**Supplementary Note: Sequential Mutation of an Antibody Fv against a Lawsonia intracellularis Protein**

Target, a protein from Lawsonia intracellularis (possibly one domain of it): MDRELIKKVLGLIIKNFREEQGLSRYIVAKESGLDSSWLRRLEDGKSGIRTETLILIARGLKLPAATIITKIEQALENPDAWLANYRTTSDSI
Starting binder, an antibody Fv with VH and VL chains: VH: DVKLVESGGGLVKLGGSLKLSCAASGFTFSDYLFSWVRQTPEKRLELVATINNYGNLKYHPDTMKGRFTISRDNAKNTLYLQMSSLKSEDTALYYCARMKILFFSVSVYWGQGTTLTVSS VL: DVVMTQTPLSLPVSLGDPASISCRSSQSQLNDYDEINLHWYLQKPGQSPKLLIYKVSNLASGVPDKFSGSGSGTDFTLKISRVEAEDQGVYFCSQFSDLLWTFGGGTKLEIK

Backbone model:
Amino acid sequence: MDRELIKKVLGLIIKNFREEQGLSRYIVAKESGLDSSWLRRLEDGKSGIRTETLILIARGLKLPAATIITKIEQALENPDAWLANYRTTSDSI
Amino acid sequence: DVKLVESGGGLVKLGGSLKLSCAASGFTFSDYLFSWVRQTPEKRLELVATINNYGNLKYHPDTMKGRFTISRDNAKNTLYLQMSSLKSEDTALYYCARMKILFFSVSVYWGQGTTLTVSS
Amino acid sequence: DVVMTQTPLSLPVSLGDPASISCRSSQSQLNDYDEINLHWYLQKPGQSPKLLIYKVSNLASGVPDKFSGSGSGTDFTLKISRVEAEDQGVYFCSQFSDLLWTFGGGTKLEIK
């Protein structure tokens, strides 16, 4: 499995959890103890994530880290299909 | 059909208490953020409170803090506003508003409102 | 605290003429440079508000393209290229971020 593809999927899932709650990157980064520029790079798929950082982000999102990991595992069953469906859903309004 | 039906408004004396309800149907309630927004007699719109889709994050403007509390029951598809220490300035039409934020879109749906009148 | 200042408060317009409504925010609406949560609503007489434009310039579903939104930083504009009778009502700008929803004072548009 391509690491760049994993980073893209992970970044979009974190972005979805943040946005569905109506939260800015500033607030989630602050509550996570992270820099908001770094969180932006993560959401854009430009950074990987370590386990301890995932726990901190889950704290900022006010979600169990397991909830985030479950969504990632589901997406990674077929990541190219997941990304294609994400783009299509995001383009239709 | 999406429906938001506010109830519980009426005439209340200064310093009194009242609980508003918003019954929701036609969509997955737990997917959405909700706000109480009031429209004053001068027709201005003011946020009363917002609650996130999980119910664990709430915002109340400083003028509402300590007097008004938003809550939701995802099992009953119902949003609530508990109001206390009511003032004449609280006279307004209270709307329940549903919001969903997606990457490329925003969806907002407003109920028809319930009127609160605070009398001396 | 974010304050939204709308001008004008009253906008009488001749049928068929263009109209322009201004909204100024006390704080920049940039959320890390790439998201602006500035929205416009129309409230017709006797109705609840309805979303007209979201994220500065995007038309809500079913909104005709005679409406347009623009702006950046703290200054935003709603334009109507050709006003018709059904466009009458009160227009509100608003901002939503971090559970805070703020509204402008409204602009009442009427055919004179």

The target has no common name in the material available here. Structures and binding effects alike were computed, not measured, and may be mistaken. Residues are numbered sequentially along each chain shown. Binder residues are marked VH or VL; the others belong to the target.

The site is mostly helical and rich in charge. One helix presents K15, R18, E19, E20 and Q21 and runs into a short loop, G22 to S24. Beyond it lie R25, Y26 and I27, then S36, S37, R40 and E43. K62 and L63 form a second loop, and Y86 to I93 lie near the C-terminus. In the starting model, VH N52 and Y54 hydrogen-bonded to target Q21 and E20, VH N56 bonded to the backbone of K62, and VH F103 lay against K15 and E19. VL D34 formed a salt bridge with R25, while VL D98 held G22 and S24 through hydrogen bonds.

Round 1. The mutation was VL E35D, in CDR-L1. It was predicted to strengthen binding relative to the starting design, and became the working design. VL E35 had sat close to target E19, which carries the same negative charge, and D35 remained near it. Aspartate is one carbon shorter, so it may have eased that repulsion slightly, though the listed contact did not change.

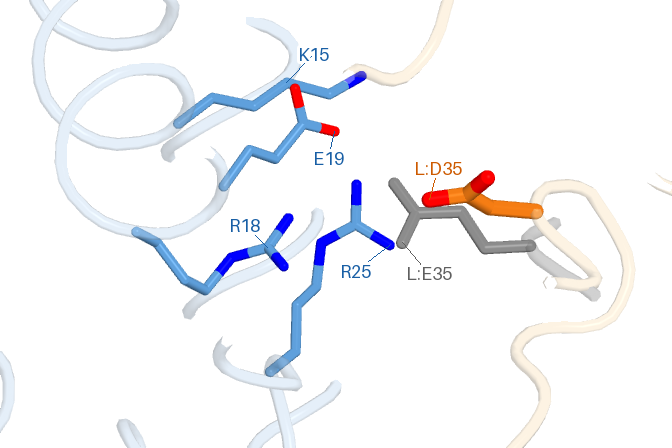
VL E35D, with the old side chain in gray, the new one in orange and target residues K15, R18, E19 and R25 in blue. Only one of the repeated predictions is pictured each time, with dashes for its possible hydrogen bonds; the description keeps to bonds found in a majority of the models.

Round 2. Two CDR-H2 mutations were made together, VH N53L/L57I. The pair ranked better than the working design and replaced it. VH N53 had touched target E20; L53 touched both E20 and Q21. VH L57 had rested on L23 and K62, whereas I57 kept only K62. Elsewhere, VH F103 gained contact with L12, E19 and Y86. The larger nonpolar side chain at 53 may have helped by covering more of the helix, but the two mutations were not separated.

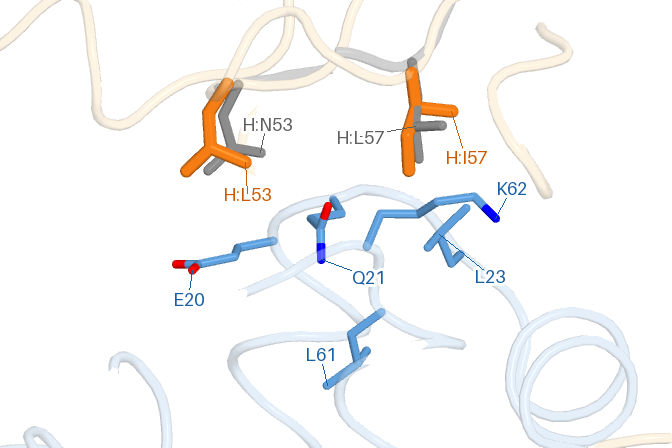
VH N53L and L57I beside target residues E20, Q21, L23, L61 and K62.

Round 3. VH I101V in CDR-H3 was combined with VL D35E in CDR-L1. The combination was disfavored by the calculation, and the working design stayed in place. VH V101, like I101, made only slight contact with the target helix. VL E35 gained a salt bridge with target R18 and a hydrogen bond to the backbone of R25, and VL D32 gained a salt bridge with R40, while VH F103 lost its contact with E19. The added polar contacts do not account for the poorer rank.

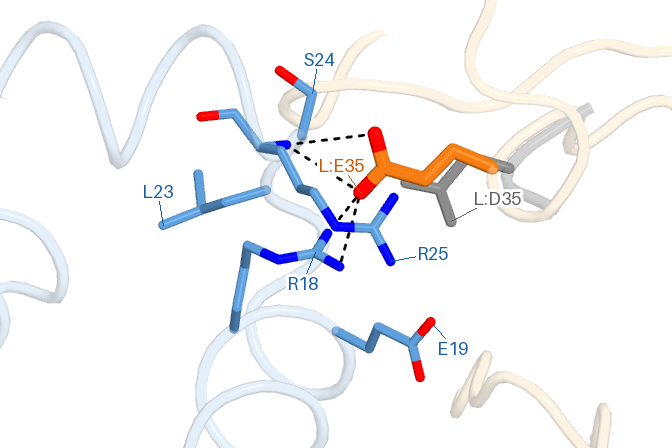
VL D35E beside target residues R18, E19, L23, S24 and R25.

Round 4. VH F103P in CDR-H3 was paired with VL D34Y in CDR-L1. Together they were predicted to boost binding over the working design, and were carried forward. VH F103 had lain against target L12, K15, E19 and Y86; P103 kept only Y86. VL D34 gave up its salt bridge with R25, and Y34 instead contacted S24 and Y26, where its aromatic ring may suit the neighboring tyrosine. The binder also shifted on the target: VH I101 reached E19, the backbones of VL N31 and D32 bonded to R25, and VH Y32 lost a hydrogen bond to D91. The gain cannot be assigned to either mutation.

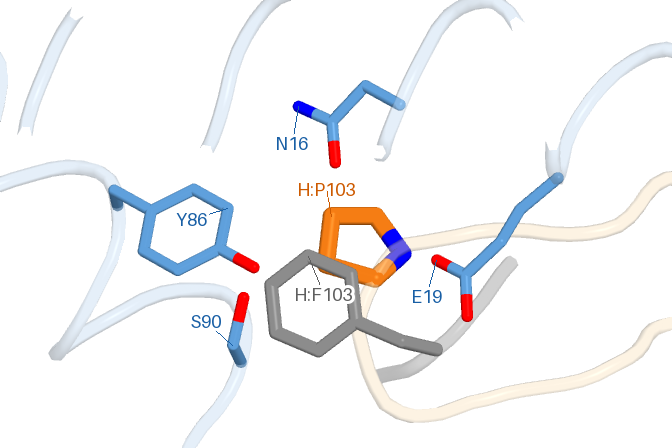
VH F103P beside target residues N16, E19, Y86 and S90, with the old binder laid onto the new pose.

Round 5. The single mutation was VH L102T, in CDR-H3. It ranked about level with the working design, which was retained. VH L102 had no lasting contact with the target, while T102 rested against S90. Nearby, VH P103 gained contact with K15 and N16, and the backbone of VL L99 bonded to that of G22. These additions brought no clear predicted benefit.

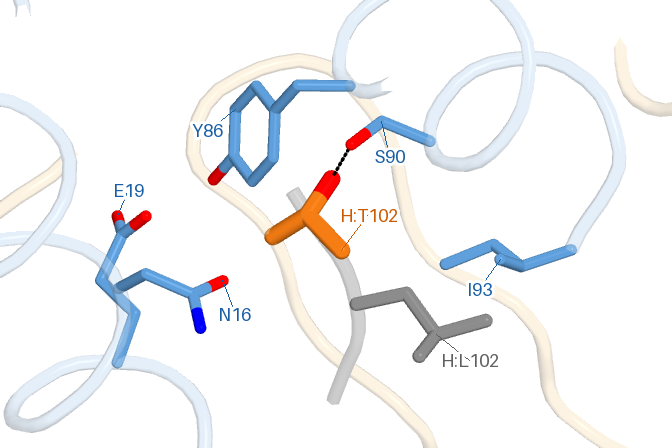
VH L102T beside target residues N16, E19, Y86, S90 and I93.

Round 6. The mutation was VH V108S, near the end of CDR-H3. It was predicted to weaken binding relative to the working design, and was not kept. Neither side chain had a steady target contact. Around it, VL K55 gained a salt bridge with target E19 and VH P103 gained contact with K15, while VH L53 lost contact with Q21. The contacts offer no clear reason for the result.

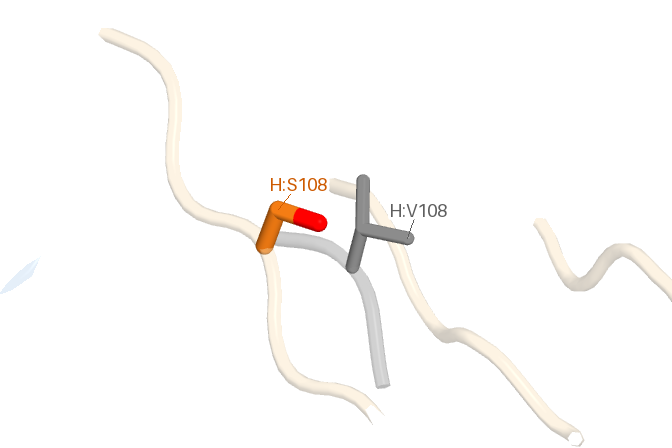
VH V108S, with no target residue close enough to be drawn.

Round 7. Two CDR-H3 mutations were joined, VH L102T/S105A. The pair was favored by the calculation over the working design and took its place. VH T102 hydrogen-bonded to the backbone of target S90 and touched S90 and I93. VH S105 had made no steady contact, but A105 rested on I93, a nonpolar match that may have contributed. Since L102T alone had made little difference, the gain seems to depend on S105A, although that mutation was never tried by itself.

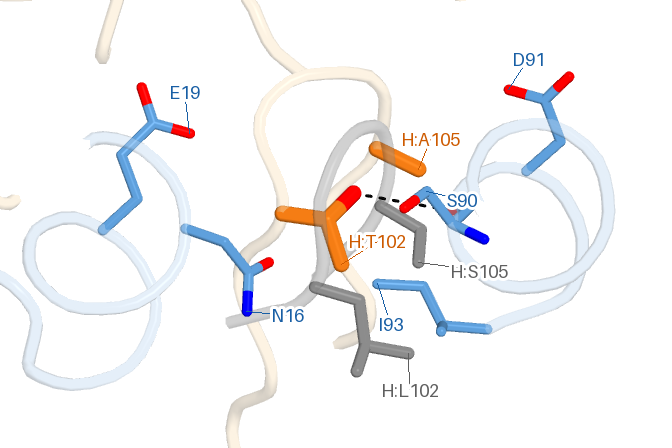
VH L102T and S105A beside target residues N16, E19, S90, D91 and I93.

Round 8. Two CDR-L3 mutations were tested, VL F96S/D98N. They ranked far worse than the working design, which was kept. VL F96 had only brushed target G22, and S96 did not reach the target steadily. VL N98 kept the backbone bond to G22 and a hydrogen bond to S24, but lost the bond to the S24 backbone. Replacing a charged group with a neutral one may have weakened this anchor. VH T102 also lost its bond at S90, so the cause remains shared.

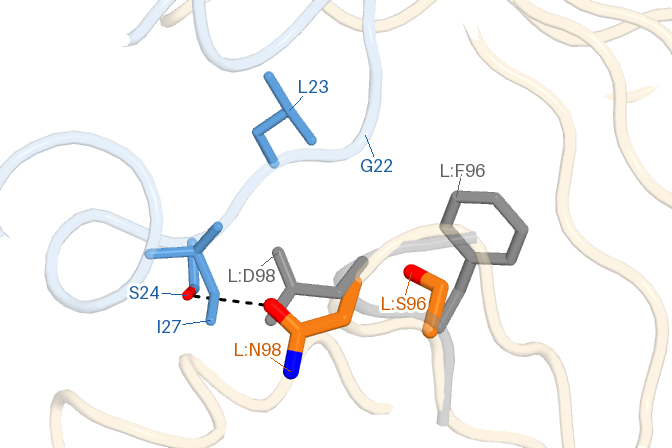
VL F96S and D98N beside target residues G22, L23, S24 and I27.

Round 9. VL D32E in CDR-L1 was combined with VL D98E in CDR-L3. Binding was predicted to be greatly diminished, and the working design stood. VL D32 had formed a salt bridge with target R40 and touched S36 and S37; E32 lost the salt bridge and the S36 contact. VL E98 kept every listed contact of D98. The missing charge pair at R40 is a plausible reason, but the mutations were not tested apart.

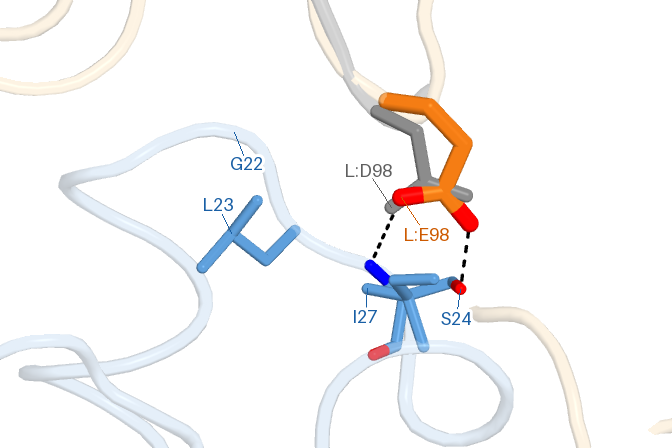
VL D98E beside target residues G22, L23, S24 and I27.

Round 10. VH Y54N in CDR-H2 was joined with VL L99N in CDR-L3. The double mutant was strongly disfavored against the working design and was dropped. VH Y54 had hydrogen-bonded to target E20 and covered Q21 and L63, while N54 made no steady contact. VL N99 gained a hydrogen bond to the backbone of G22. The binder settled in a different pose, perhaps because the smaller N54 lacked the tyrosine's broad aromatic surface.

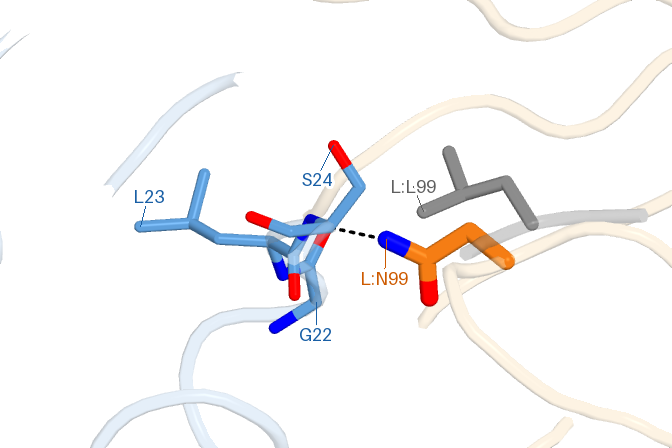
VL L99N beside target residues G22, L23 and S24, with the old binder laid onto the new pose.

Round 11. The CDR-L3 pair VL F96Q/L99M came next. It was predicted to weaken binding severely, leaving the working design unchanged. VL Q96 lost the slight contact F96 had with target G22, whereas M99 gained a backbone bond to G22. VL D32 also gained a salt bridge with R25, but VH I57 lost L23, VH S107 lost I93, and the VL N31 backbone lost its bond to R25. This mixture of gains and losses does not explain so large a drop.

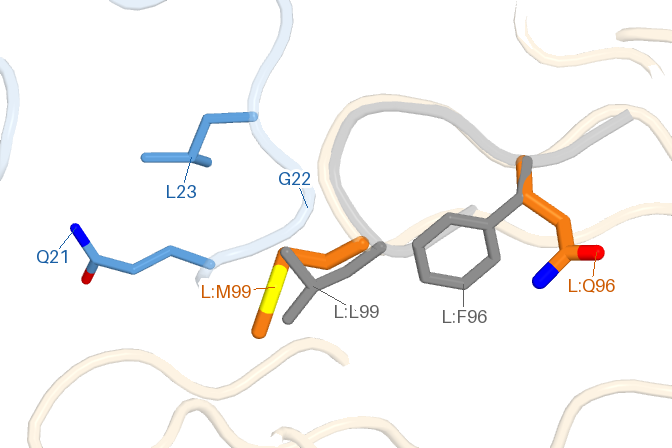
VL F96Q and L99M beside target residues Q21, G22 and L23.

Round 12. VH K100F in CDR-H3 accompanied VL Y33M in CDR-L1. The pair ranked far worse than the working design, which remained. VH F100 still touched target I93, as K100 had. VL M33 kept its backbone bonds with R25 and Y26 and its contact with Y26, but lost S36. VH T102 lost its bond to the S90 backbone. Loss of the tyrosine's aromatic ring may have mattered, though the contacts cannot separate the two mutations.

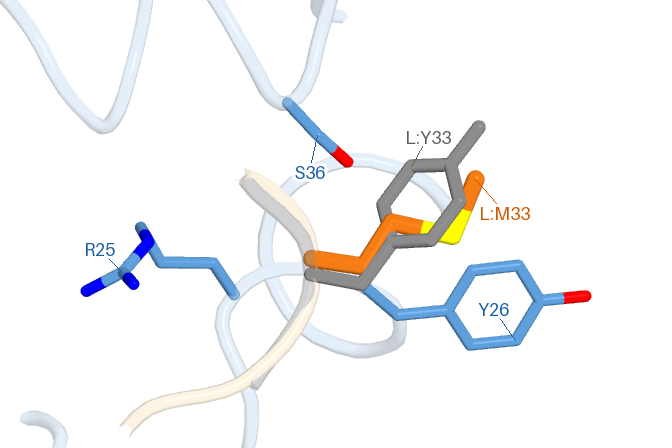
VL Y33M beside target residues R25, Y26 and S36.

Round 13. VL D35E in CDR-L1 was tested with VL L99D in CDR-L3. The calculation disfavored them heavily, and the working design held. VL D35 had formed salt bridges with target R18 and R25 while lying near the like-charged E19 and E43; L99 had made only light contact around G22. The variant had no reliably modelled placement, so its contacts cannot explain the result.

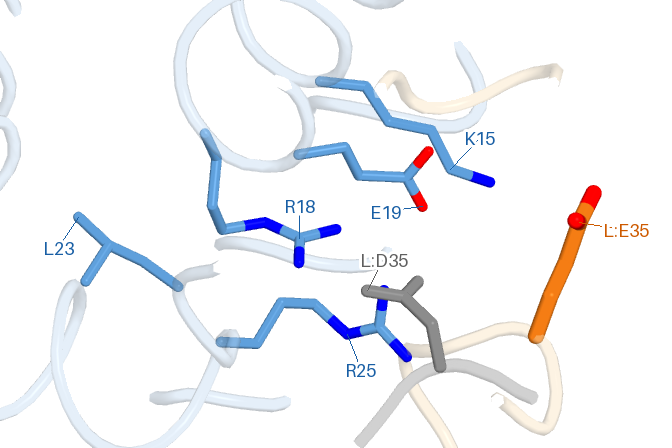
VL D35E beside target residues K15, R18, E19, L23 and R25, with the variant laid onto the earlier design's pose.

Round 14. VH F104R in CDR-H3 was paired with VL D98N in CDR-L3. A large loss of binding was predicted relative to the working design, which was retained. VH F104 had covered target Y86, R87 and S90; R104 scarcely reached S90. Exchanging an aromatic ring for a positive charge near R87 probably suits this patch poorly. VL N98 kept the hydrogen bonds of D98 but lost contact with S24, so its share is uncertain.

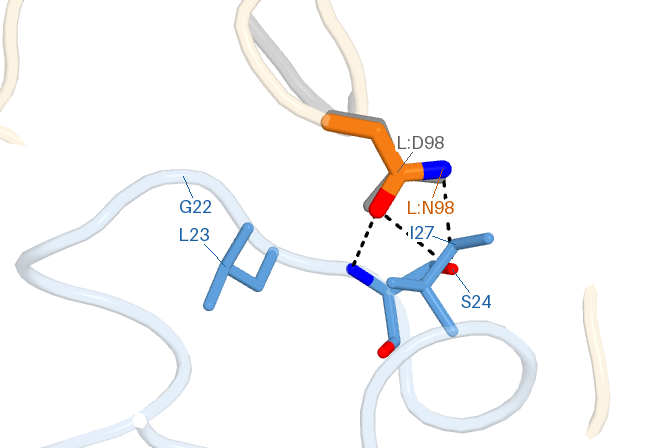
VL D98N beside target residues G22, L23, S24 and I27.

Round 15. VH S107R in CDR-H3 was combined with VL D35E in CDR-L1. The result ranked far below the working design and was set aside. VH R107 kept contact with target I93 and added hydrogen bonds to the backbones of S92 and I93. VL E35 retained salt bridges with R18 and R25. However, VH T102 lost its bond at S90 and VH A105 lost I93. The larger, charged arginine may have disturbed its neighbors, but E35 could also have contributed.

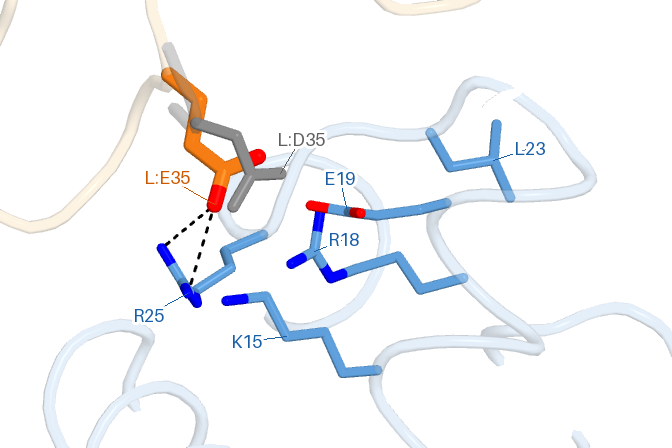
VL D35E beside target residues K15, R18, E19, L23 and R25.

Round 16. The single mutation was VL K55L, in CDR-L2. It was predicted to diminish binding sharply, and the working design was kept. VL K55 had formed a salt bridge with target E19; L55 made no steady contact. A nonpolar side chain cannot replace that charge pairing, which probably explains much of the loss. VH T102 also lost its contacts with S90.

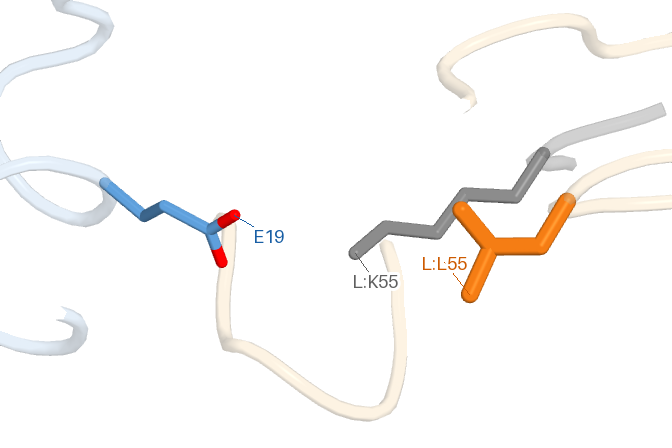
VL K55L beside target residue E19.

Round 17. VH L33N in CDR-H1 was joined with VH L53F in CDR-H2. The pair was strongly disfavored, and the working design was unchanged. VH L33 had rested on target Q21, while N33 bonded to the backbone of E20 instead. VH F53 touched the same E20 and Q21 as L53. VH Y54, however, lost its hydrogen bond to E20, and VH T102 lost its bond at S90. Those losses may outweigh the new bond, but neither mutation was isolated.

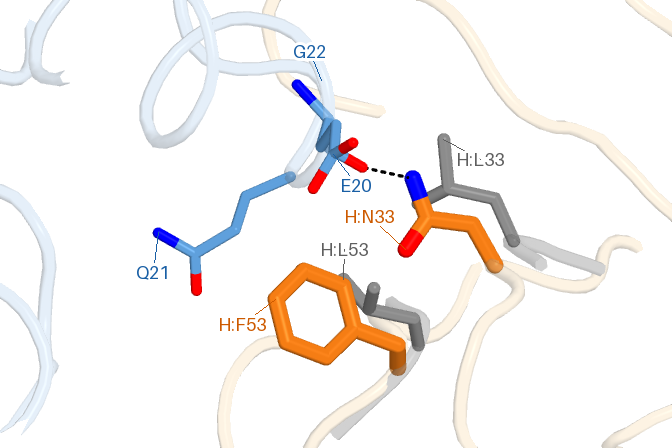
VH L33N and L53F beside target residues E20, Q21 and G22.

The best design overall was the one adopted in round 7, carrying VH N53L/L57I/L102T/F103P/S105A and VL D34Y/E35D. It was predicted to bind far more strongly than the starting design, with a confidently modelled interface.

Final binder, VH and VL: VH: DVKLVESGGGLVKLGGSLKLSCAASGFTFSDYLFSWVRQTPEKRLELVATINLYGNIKYHPDTMKGRFTISRDNAKNTLYLQMSSLKSEDTALYYCARMKITPFAVSVYWGQGTTLTVSS VL: DVVMTQTPLSLPVSLGDPASISCRSSQSQLNDYYDINLHWYLQKPGQSPKLLIYKVSNLASGVPDKFSGSGSGTDFTLKISRVEAEDQGVYFCSQFSDLLWTFGGGTKLEIK

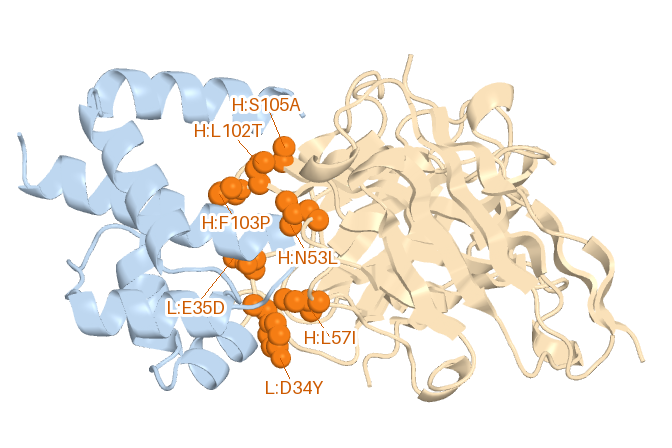
The whole final complex, with the target in pale blue, the binder in pale orange and the side chains that differ from the start as orange spheres.

For this target, the predictions favor a binder that grips the E19 to S24 stretch from both chains. On VH, leucines at 33 and 53 and tyrosine at 54 suit the E20 and Q21 surface; the alternatives tried there did poorly, though always in company. Near the C-terminus, an aromatic at VH 104 covers Y86 and R87, while small residues at 102 and 105 fit beside S90 and I93. On VL, the clearest single result favors a positive charge at 55 to pair with E19. Aspartate at 32 meets R40, and aspartate at 98 holds G22 and S24. At VL 35, aspartate ranked better than glutamate in every comparison, though only the first tested it alone. The predictions advise against removing the charge at VL 55, placing arginine at VH 104, or replacing VH V108 with serine. Changes at VL 96 and 99 also fared badly, but always alongside other mutations, so those warnings are weaker. New hydrogen bonds did not reliably improve rank, and a gained contact should be weighed against what is lost around it.